The target is a LamG domain-containing protein from Streptomyces.

Target sequence: MLKLTGTTGYAATTGPATDTSKSFTVSAWVNLTSLAANSTFVSQSDTAGNSSGFQPYYSSGAHAWAFNLHNDNTGTSFTGTYGGTPAIGQWAHLVGVYDASTNHITLYVNGRQVDTKAFGGTPWNATGPVQIGRRGALGSYAEYANSEMSDIHLYNTALPPPTPPRPVTTRPSPKSTEQ

Starting nanobody, numbered sequentially along the chain: QVQLVESGGGLVQAGGSLRLSCAASGNTFNLINAGWYRQTPGSQRELVATISFGLDGRAGNTNYVDSVKGRFTISGDNAKNTVYLQMSSLKPEDTAVYYCNLEYMGSDGYTGYYYWGQGTQVTVSS

Modelled complex:
Amino acid sequence: MLKLTGTTGYAATTGPATDTSKSFTVSAWVNLTSLAANSTFVSQSDTAGNSSGFQPYYSSGAHAWAFNLHNDNTGTSFTGTYGGTPAIGQWAHLVGVYDASTNHITLYVNGRQVDTKAFGGTPWNATGPVQIGRRGALGSYAEYANSEMSDIHLYNTALPPPTPPRPVTTRPSPKSTEQ
Amino acid sequence: QVQLVESGGGLVQAGGSLRLSCAASGNTFNLINAGWYRQTPGSQRELVATISFGLDGRAGNTNYVDSVKGRFTISGDNAKNTVYLQMSSLKPEDTAVYYCNLEYMGSDGYTGYYYWGQGTQVTVSS
Repeated sequence: MLKLTGTTGYAATTGPATDTSKSFTVSAWVNLTSLAANSTFVSQSDTAGNSSGFQPYYSSGAHAWAFNLHNDNTGTSFTGTYGGTPAIGQWAHLVGVYDASTNHITLYVNGRQVDTKAFGGTPWNATGPVQIGRRGALGSYAEYANSEMSDIHLYNTALPPPTPPRPVTTRPSPKSTEQ
Repeated sequence: QVQLVESGGGLVQAGGSLRLSCAASGNTFNLINAGWYRQTPGSQRELVATISFGLDGRAGNTNYVDSVKGRFTISGDNAKNTVYLQMSSLKPEDTAVYYCNLEYMGSDGYTGYYYWGQGTQVTVSS
């Protein structure tokens, strides 16, 4: 379990984990500590750090769970999916899917589809490191997560709709990957 | 294109005050989040403050880094597409280039836009 306080905490890989111009899936369990600002849970930027590539996050502006795919590597526009009712102290399971065969991004919250949109950009590959708990933003970092997180997974395919989470527990259930 | 104009920087004595503003021109979309960041040479850009607006344009939650709490106040005027940072009790360690950023939601309700200003210098002398 990773605890991040919204100011400087993050983790990063040494390089990309997925080709964002092709189908991929990102999943995480998250437990917000604050609703005051955007919290980005996972992203994979272009190498210059202009964009977030993709990002499952909490949007304080939309007051919703969100999953974005950036429209290009300039970092100035994105296509978003939004839904659910985020709350402090409640574990939520987020799954973001880009399906290149349909050119759609889809957000699932706690095993249920809450939104789907046609991707408005041209598919492109973000080749920078995976960032956990922040995103690239026009050559800098932003949206440091104020949340606990666990069970972060990236898949190089558009997974089918997730199985609903097991009955409520005080801790999130681990999700196995077959990949 | 949306253009961001930051203003209000300058030289000030320790203990003094400045008010930064960041205005967007040419924008017809809903401002949903804004923030102020600062950067010194050789360092990464540091969050200073953020403010969210609901889709109805009402100012919502604010967030501050600990080092500025009680001294800085972020606010916004959605009618003017302007975000402010009121800085008081300034210290030499507040010296930096200050950048605003603005996040918009397009009229379709799902295309977003994200812009940084070019920065304004704040220098606090002892």

All structures and binding outcomes here are computational predictions, and none has been measured.

The first variant carried E103R and G109I and was expected to reduce affinity sharply. The binder's Glu103, in CDR3, had hydrogen-bonded to target Asn38 while sitting near the like-charged target Glu143, and Gly109 had grazed target Tyr82. Arginine might have eased that repulsion, but no reliable binding pose emerged to show what either swap did. The starting design stayed.

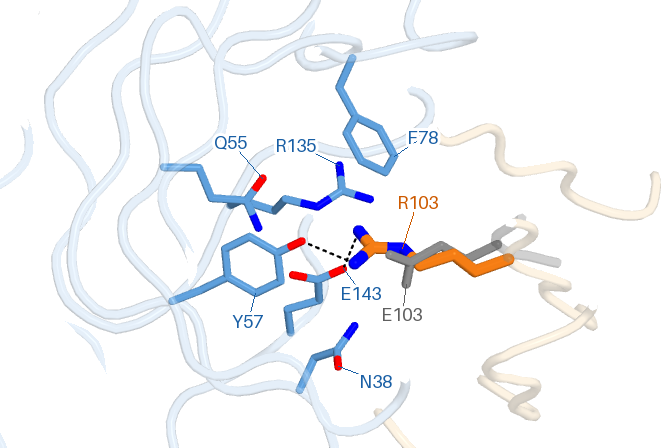
E103R, with the old side chain in gray, the new one in orange, and target residues including Asn38 and Glu143 in blue. The close-ups each come from a single predicted structure, whose polar contacts are dashed; the discussion ignores those that don't recur across predictions.

Swapping I32L and N33G in CDR1 was expected to give a weaker binder. Leu32 still packed against target Gly61, but glycine gave up Asn33's hydrogen bonds to target Asn38, Ser60 and the Gly61 backbone. Losing that polar side chain was the likelier cost, and neither swap was kept.

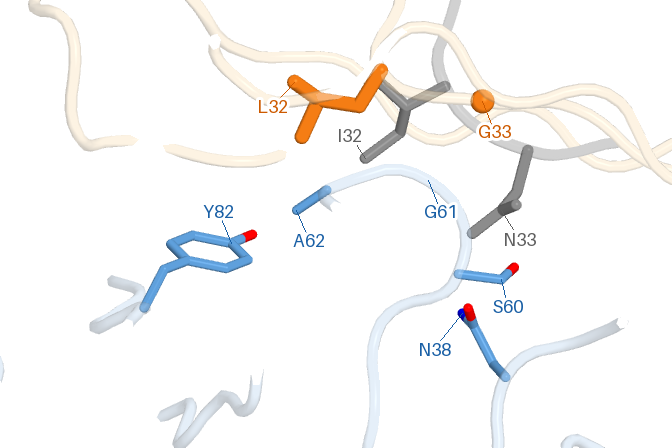
N33G and I32L beside target Asn38, Ser60 and Gly61.

With G54D and Y115R, predicted affinity fell far below that of the starting design. Position 54 in CDR2 only brushed target Gly61 either way, while Arg115 in CDR3 largely lost tyrosine's packing against target Thr76. The binder's Tyr114 and Trp116 also lost interactions with target Ala137. Both swaps were dropped.

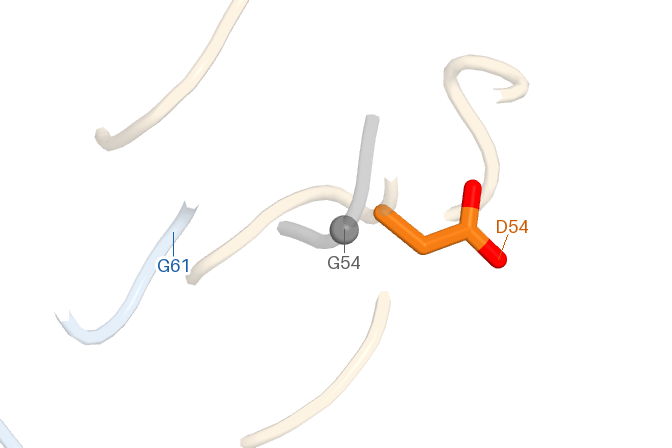
G54D next to target Gly61.

The S52N and Y114T variant was expected to be a much weaker binder and was discarded. Ser52 in CDR2 had rested against target Ser60. Tyr114 in CDR3 had paired backbones with target Thr76 and packed against target Arg135 and Ala137. Threonine probably could not cover the same surface, although the modelled complex was too uncertain to tell.

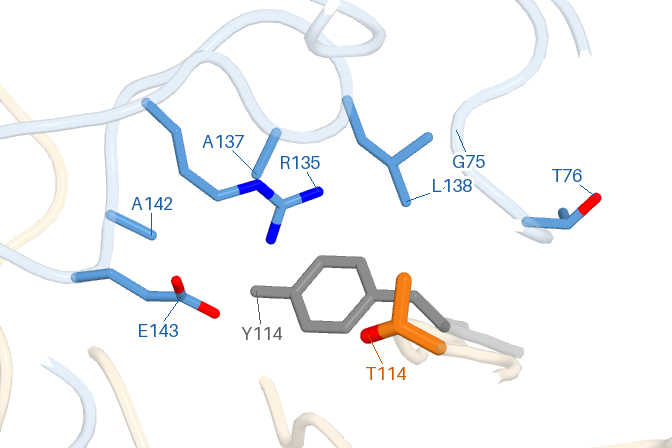
Y114T with target Thr76, Arg135 and Ala137.

Y110N and G112M, both in CDR3, were expected to enhance affinity, making this the best design so far. Met112 kept the backbone hydrogen bond to target Phe78 and added packing against target Phe78 and Tyr82, rings that suit a flexible, nonpolar side chain. Asn110 still touched target Lys117 but lost tyrosine's contacts with target Thr79 and Gly80.

The pose also shifted. The binder's Gln44 and Ser52 gained hydrogen bonds to target Ser140 and His63, respectively, while Asn33 and Glu103 lost theirs to target Asn38.

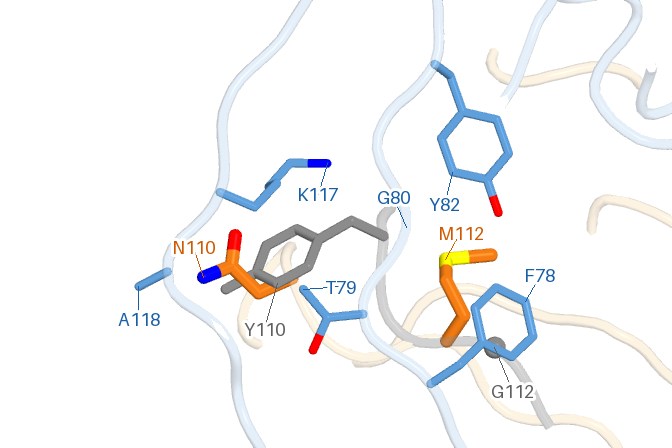
Y110N and G112M among target Phe78, Tyr82 and Lys117.

Adding E103V and G109L to that design was expected to reduce affinity greatly, so neither stayed. Glu103 had only skimmed target Tyr57, Phe78 and Tyr82, and Gly109 had grazed target Lys117. The variant had no dependable pose, and those slight contacts did not explain the loss.

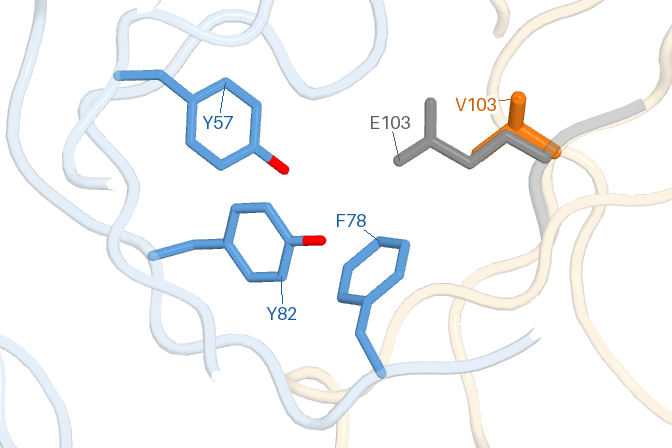
E103V laid onto the earlier design's pose, with target Tyr57, Phe78 and Tyr82.

Pairing I32L with L55Y gave a much weaker predicted binder, which was set aside. Ile32 had packed against target Gly61 and Ala62, whereas leucine hardly reached Gly61. Leu55 in CDR2 had sat against target Ala62 and Tyr82, but tyrosine found no stable contact. This patch seemed sensitive to side-chain shape as well as hydrophobicity.

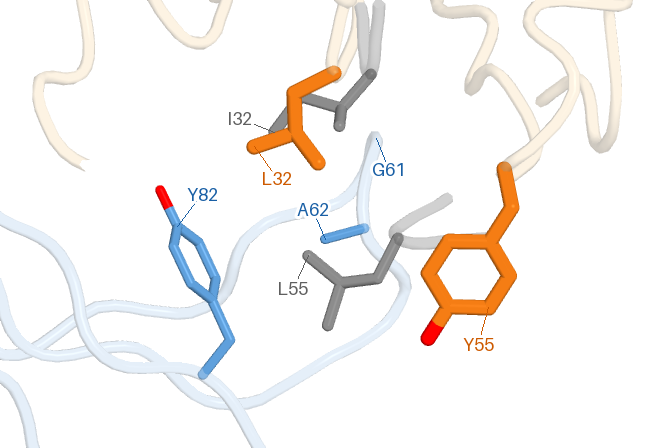
I32L and L55Y near target Gly61, Ala62 and Tyr82.

F53H with the reversion M112G was expected to reduce affinity and was not kept. Position 53 stayed at the fringe of target Gly61 and His63. Gly112 preserved the backbone bond but lost the packing against target Phe78 and Tyr82, suggesting that methionine's side chain had been useful.

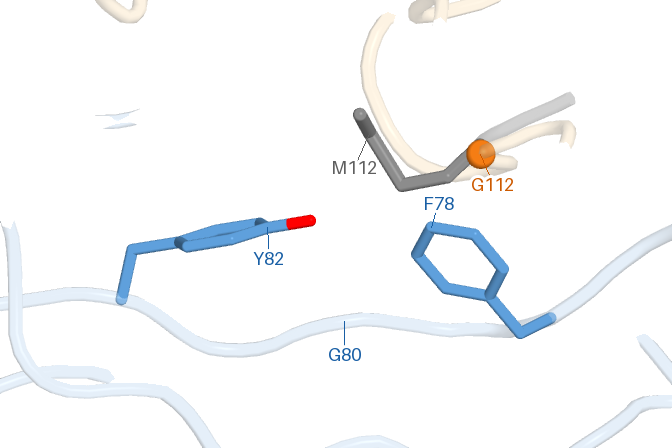
M112G against target Phe78, Gly80 and Tyr82.

A variant with G54K, L55V and Y113L was expected to bind far more weakly than the best design so far. Gly54 had shared a backbone hydrogen bond with target Gly61, Leu55 had contacted target Ala62 and Tyr82, and Tyr113 in CDR3 had lain against target Ser77. With three contact positions changed and no trustworthy pose, the cause was unclear. All three swaps were dropped.

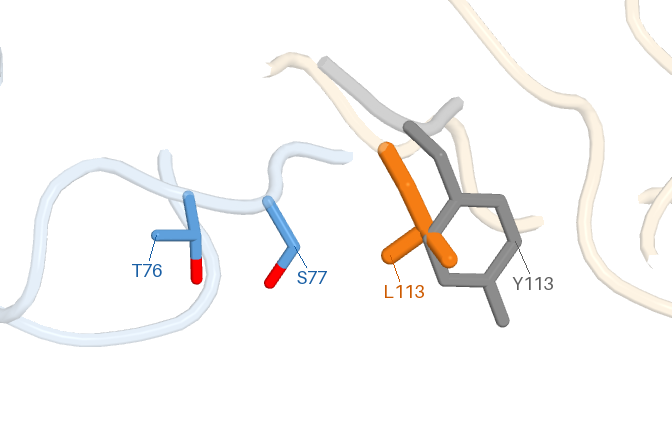
Y113L beside target Thr76 and Ser77.

N33Q and S52N were expected to make a stronger binder, and both were carried forward. Gln33 kept the packing against target Gly61 and added a hydrogen bond to target Ser60, plausibly through its longer reach. Asn52 traded serine's hydrogen bonds for packing across target Ser60, Gly61 and His63. In the binder's framework, Asn61 gained a hydrogen bond to target His63, and Asn63 gained one to the backbone of target Ala36.

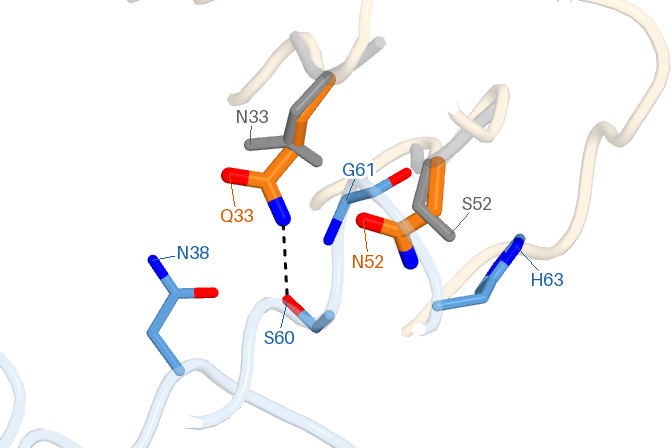
S52N and N33Q with target Ser60, Gly61 and His63.

Next came Q33Y and Y113A, which were expected to reduce affinity steeply and were discarded. Tyr33 still met target Gly61 but lacked glutamine's hydrogen bond to target Ser60. Ala113 lost the packing against target Ser77, presumably because a methyl group could not replace a ring. The bond from binder Asn61 to target His63 also disappeared.

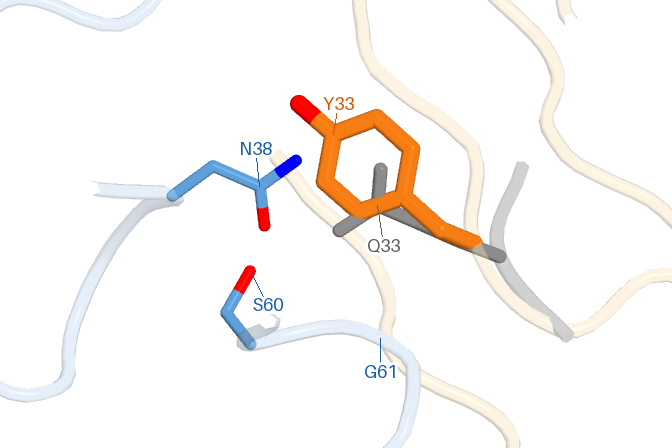
Q33Y near target Asn38, Ser60 and Gly61.

Combining N110Y with Y113L was expected to yield a far weaker binder, so neither was kept. Local contacts explained little, since Tyr110 packed against target Thr79 and Lys117 and Leu113 still met target Ser77. Farther away, the binder's Arg45 lost its packing against target Leu138 and Asn61 its bond to target His63, hinting at a poorer overall fit.

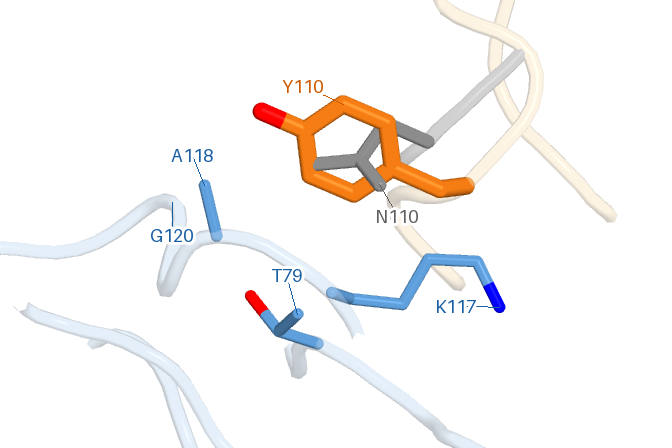
N110Y beside target Thr79, Lys117 and Ala118.

Together, I32V, F53Y and Y115Q were expected to enhance affinity, and this became the best design so far. The smaller Val32 settled against target Gly61 and Ala62, which isoleucine had by then only grazed. Tyr53 remained peripheral. Gln115 gave up the contact with target Thr76, while its neighbor Tyr114 gained packing against target Phe78. No single swap could be credited.

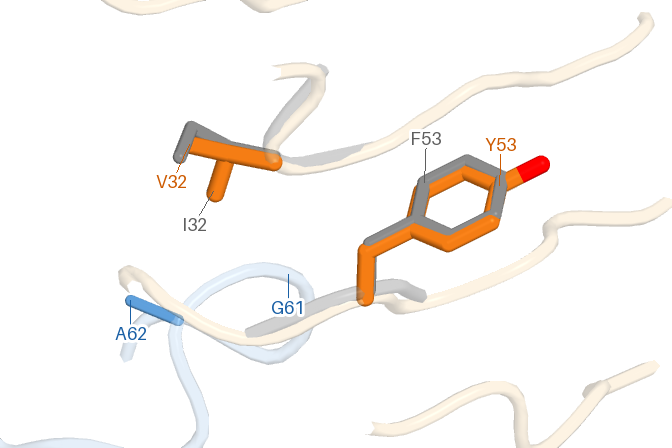
I32V and F53Y with target Gly61 and Ala62.

For Y53I with G109K, the prediction was reduced affinity, and both were dropped. Before and after, position 53 only brushed target Gly61 and His63, as position 109 did target Lys117. The contacts offered no explanation.

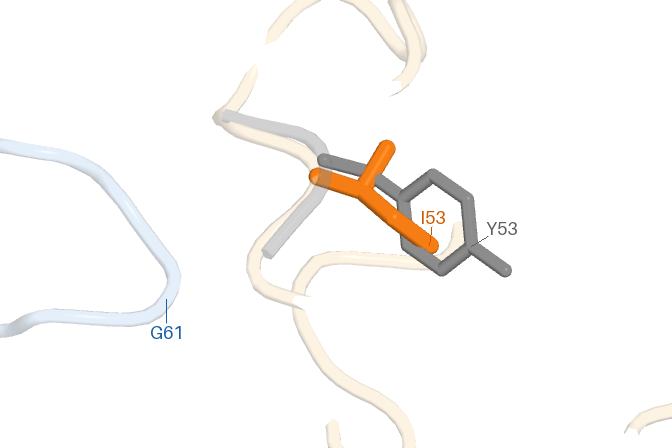
Y53I next to target Gly61.

The Y53F, T111V and Y113L variant was expected to be a much weaker binder and was not adopted. Tyr53 and Thr111 had made only glancing contacts, whereas Tyr113 had packed against target Ser77. No reliable pose was found. Every replacement of Tyr113 had accompanied a large loss, which implicated it, although it was never swapped alone.

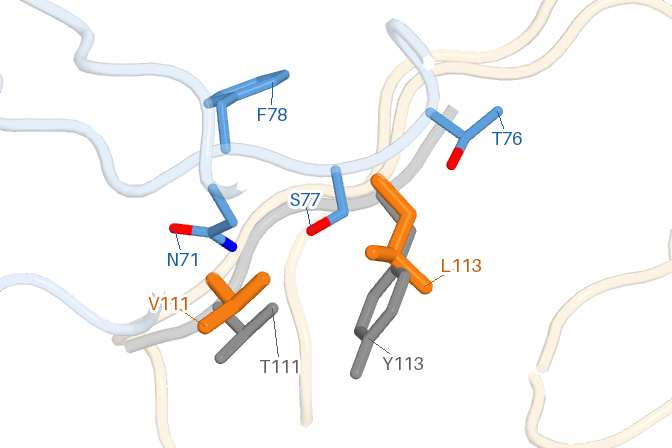
Y113L and T111V near target Asn71, Ser77 and Phe78.

V32Q and T111I were expected to reduce affinity, leaving the best design so far unchanged. Gln32 kept the packing against target Ala62 but not Gly61, while Ile111 reached target Gly120. A long polar side chain probably fitted those two small residues less snugly than valine had.

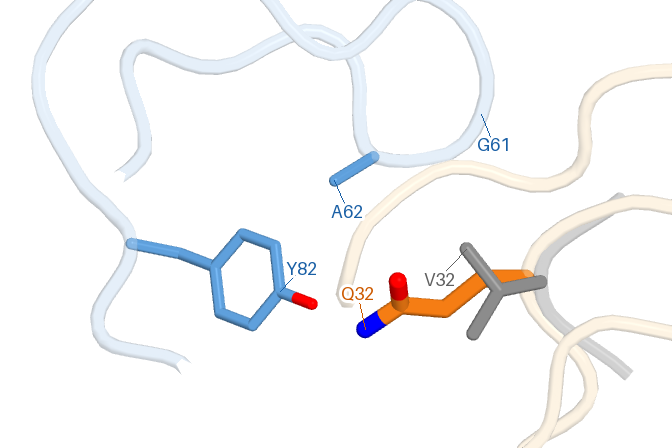
V32Q with target Gly61, Ala62 and Tyr82.

The CDR2 swaps L55M and A59G were expected to leave affinity essentially unchanged and were not carried forward. Methionine packed against target Ala62 and Tyr82 as leucine had, consistent with their similar size and nonpolar character. Position 59 stayed at the edge of target His63.

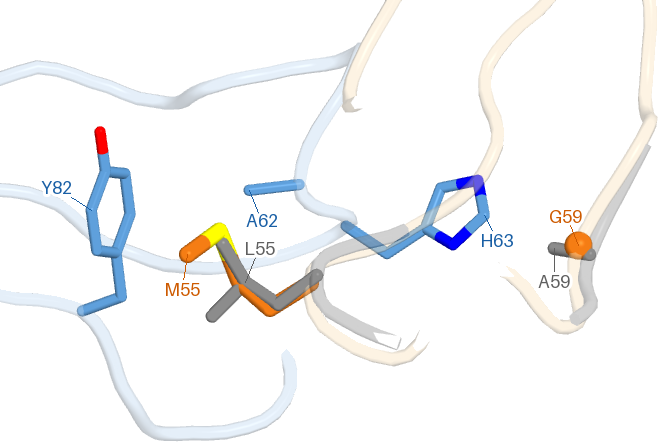
L55M and A59G beside target Ala62, His63 and Tyr82.

With N52S and T111W, the nanobody was expected to be a far weaker binder, and neither swap stayed. Trp111 spread over target Asn71, Ser77, Phe78, Gly120 and Gly121. Ser52 bonded to the backbone of target Ser60 but stopped packing against target His63, which also lost its bond to binder Asn61. Those losses, or the bulk of tryptophan, may have outweighed the added contact.

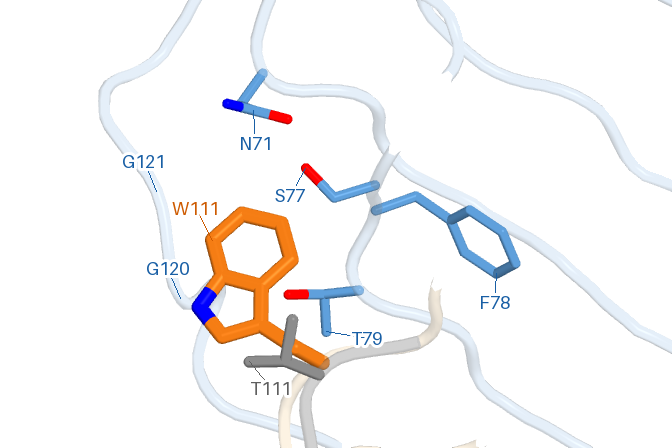
T111W among target Asn71, Ser77, Phe78, Gly120 and Gly121.

The best design overall carried I32V, N33Q, S52N, F53Y, Y110N, G112M and Y115Q, and was expected to be a far stronger binder than the starting nanobody.

Final sequence: QVQLVESGGGLVQAGGSLRLSCAASGNTFNLVQAGWYRQTPGSQRELVATINYGLDGRAGNTNYVDSVKGRFTISGDNAKNTVYLQMSSLKPEDTAVYYCNLEYMGSDGNTMYYQWGQGTQVTVSS

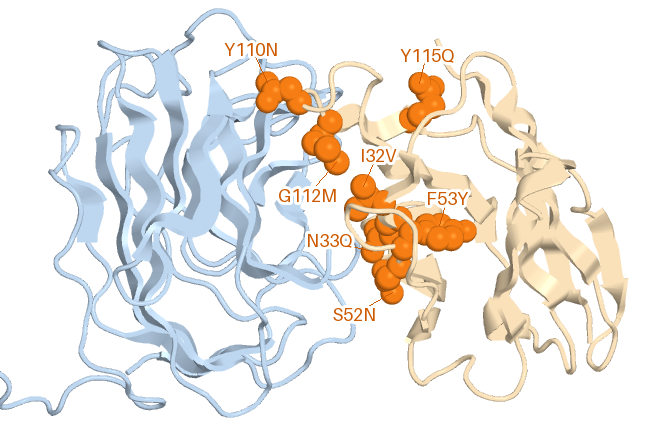
The final complex, with the target in pale blue, the binder in pale orange and the side chains that differ from the start as orange spheres.

On this target, the predictions favored a CDR3 that paired backbones with target Phe78 and Thr76 through binder positions 112 and 114. They favored a flexible nonpolar side chain at 112 and tyrosines at 113 and 114 to cover target Ser77 and Phe78, with a compact polar Asn110 bonding to the backbone of target Ala118.

Around target Ser60 to His63, the favored binder had a small branched residue at 32, amides at 33 and 52, glycine at 54, and leucine or methionine at 55. Its framework also took part, with Gln44 and Asn61 bonding to target Ser140 and His63, and Arg45 and Trp116 packing against target Leu138.

The predictions argued against replacing the binder's Tyr113 or Tyr114, changing Glu103 and Gly109 together, placing a charge at 54, or putting bulky aromatics at 33, 55 or 111. Because every variant combined swaps, these preferences for individual positions remain inferences.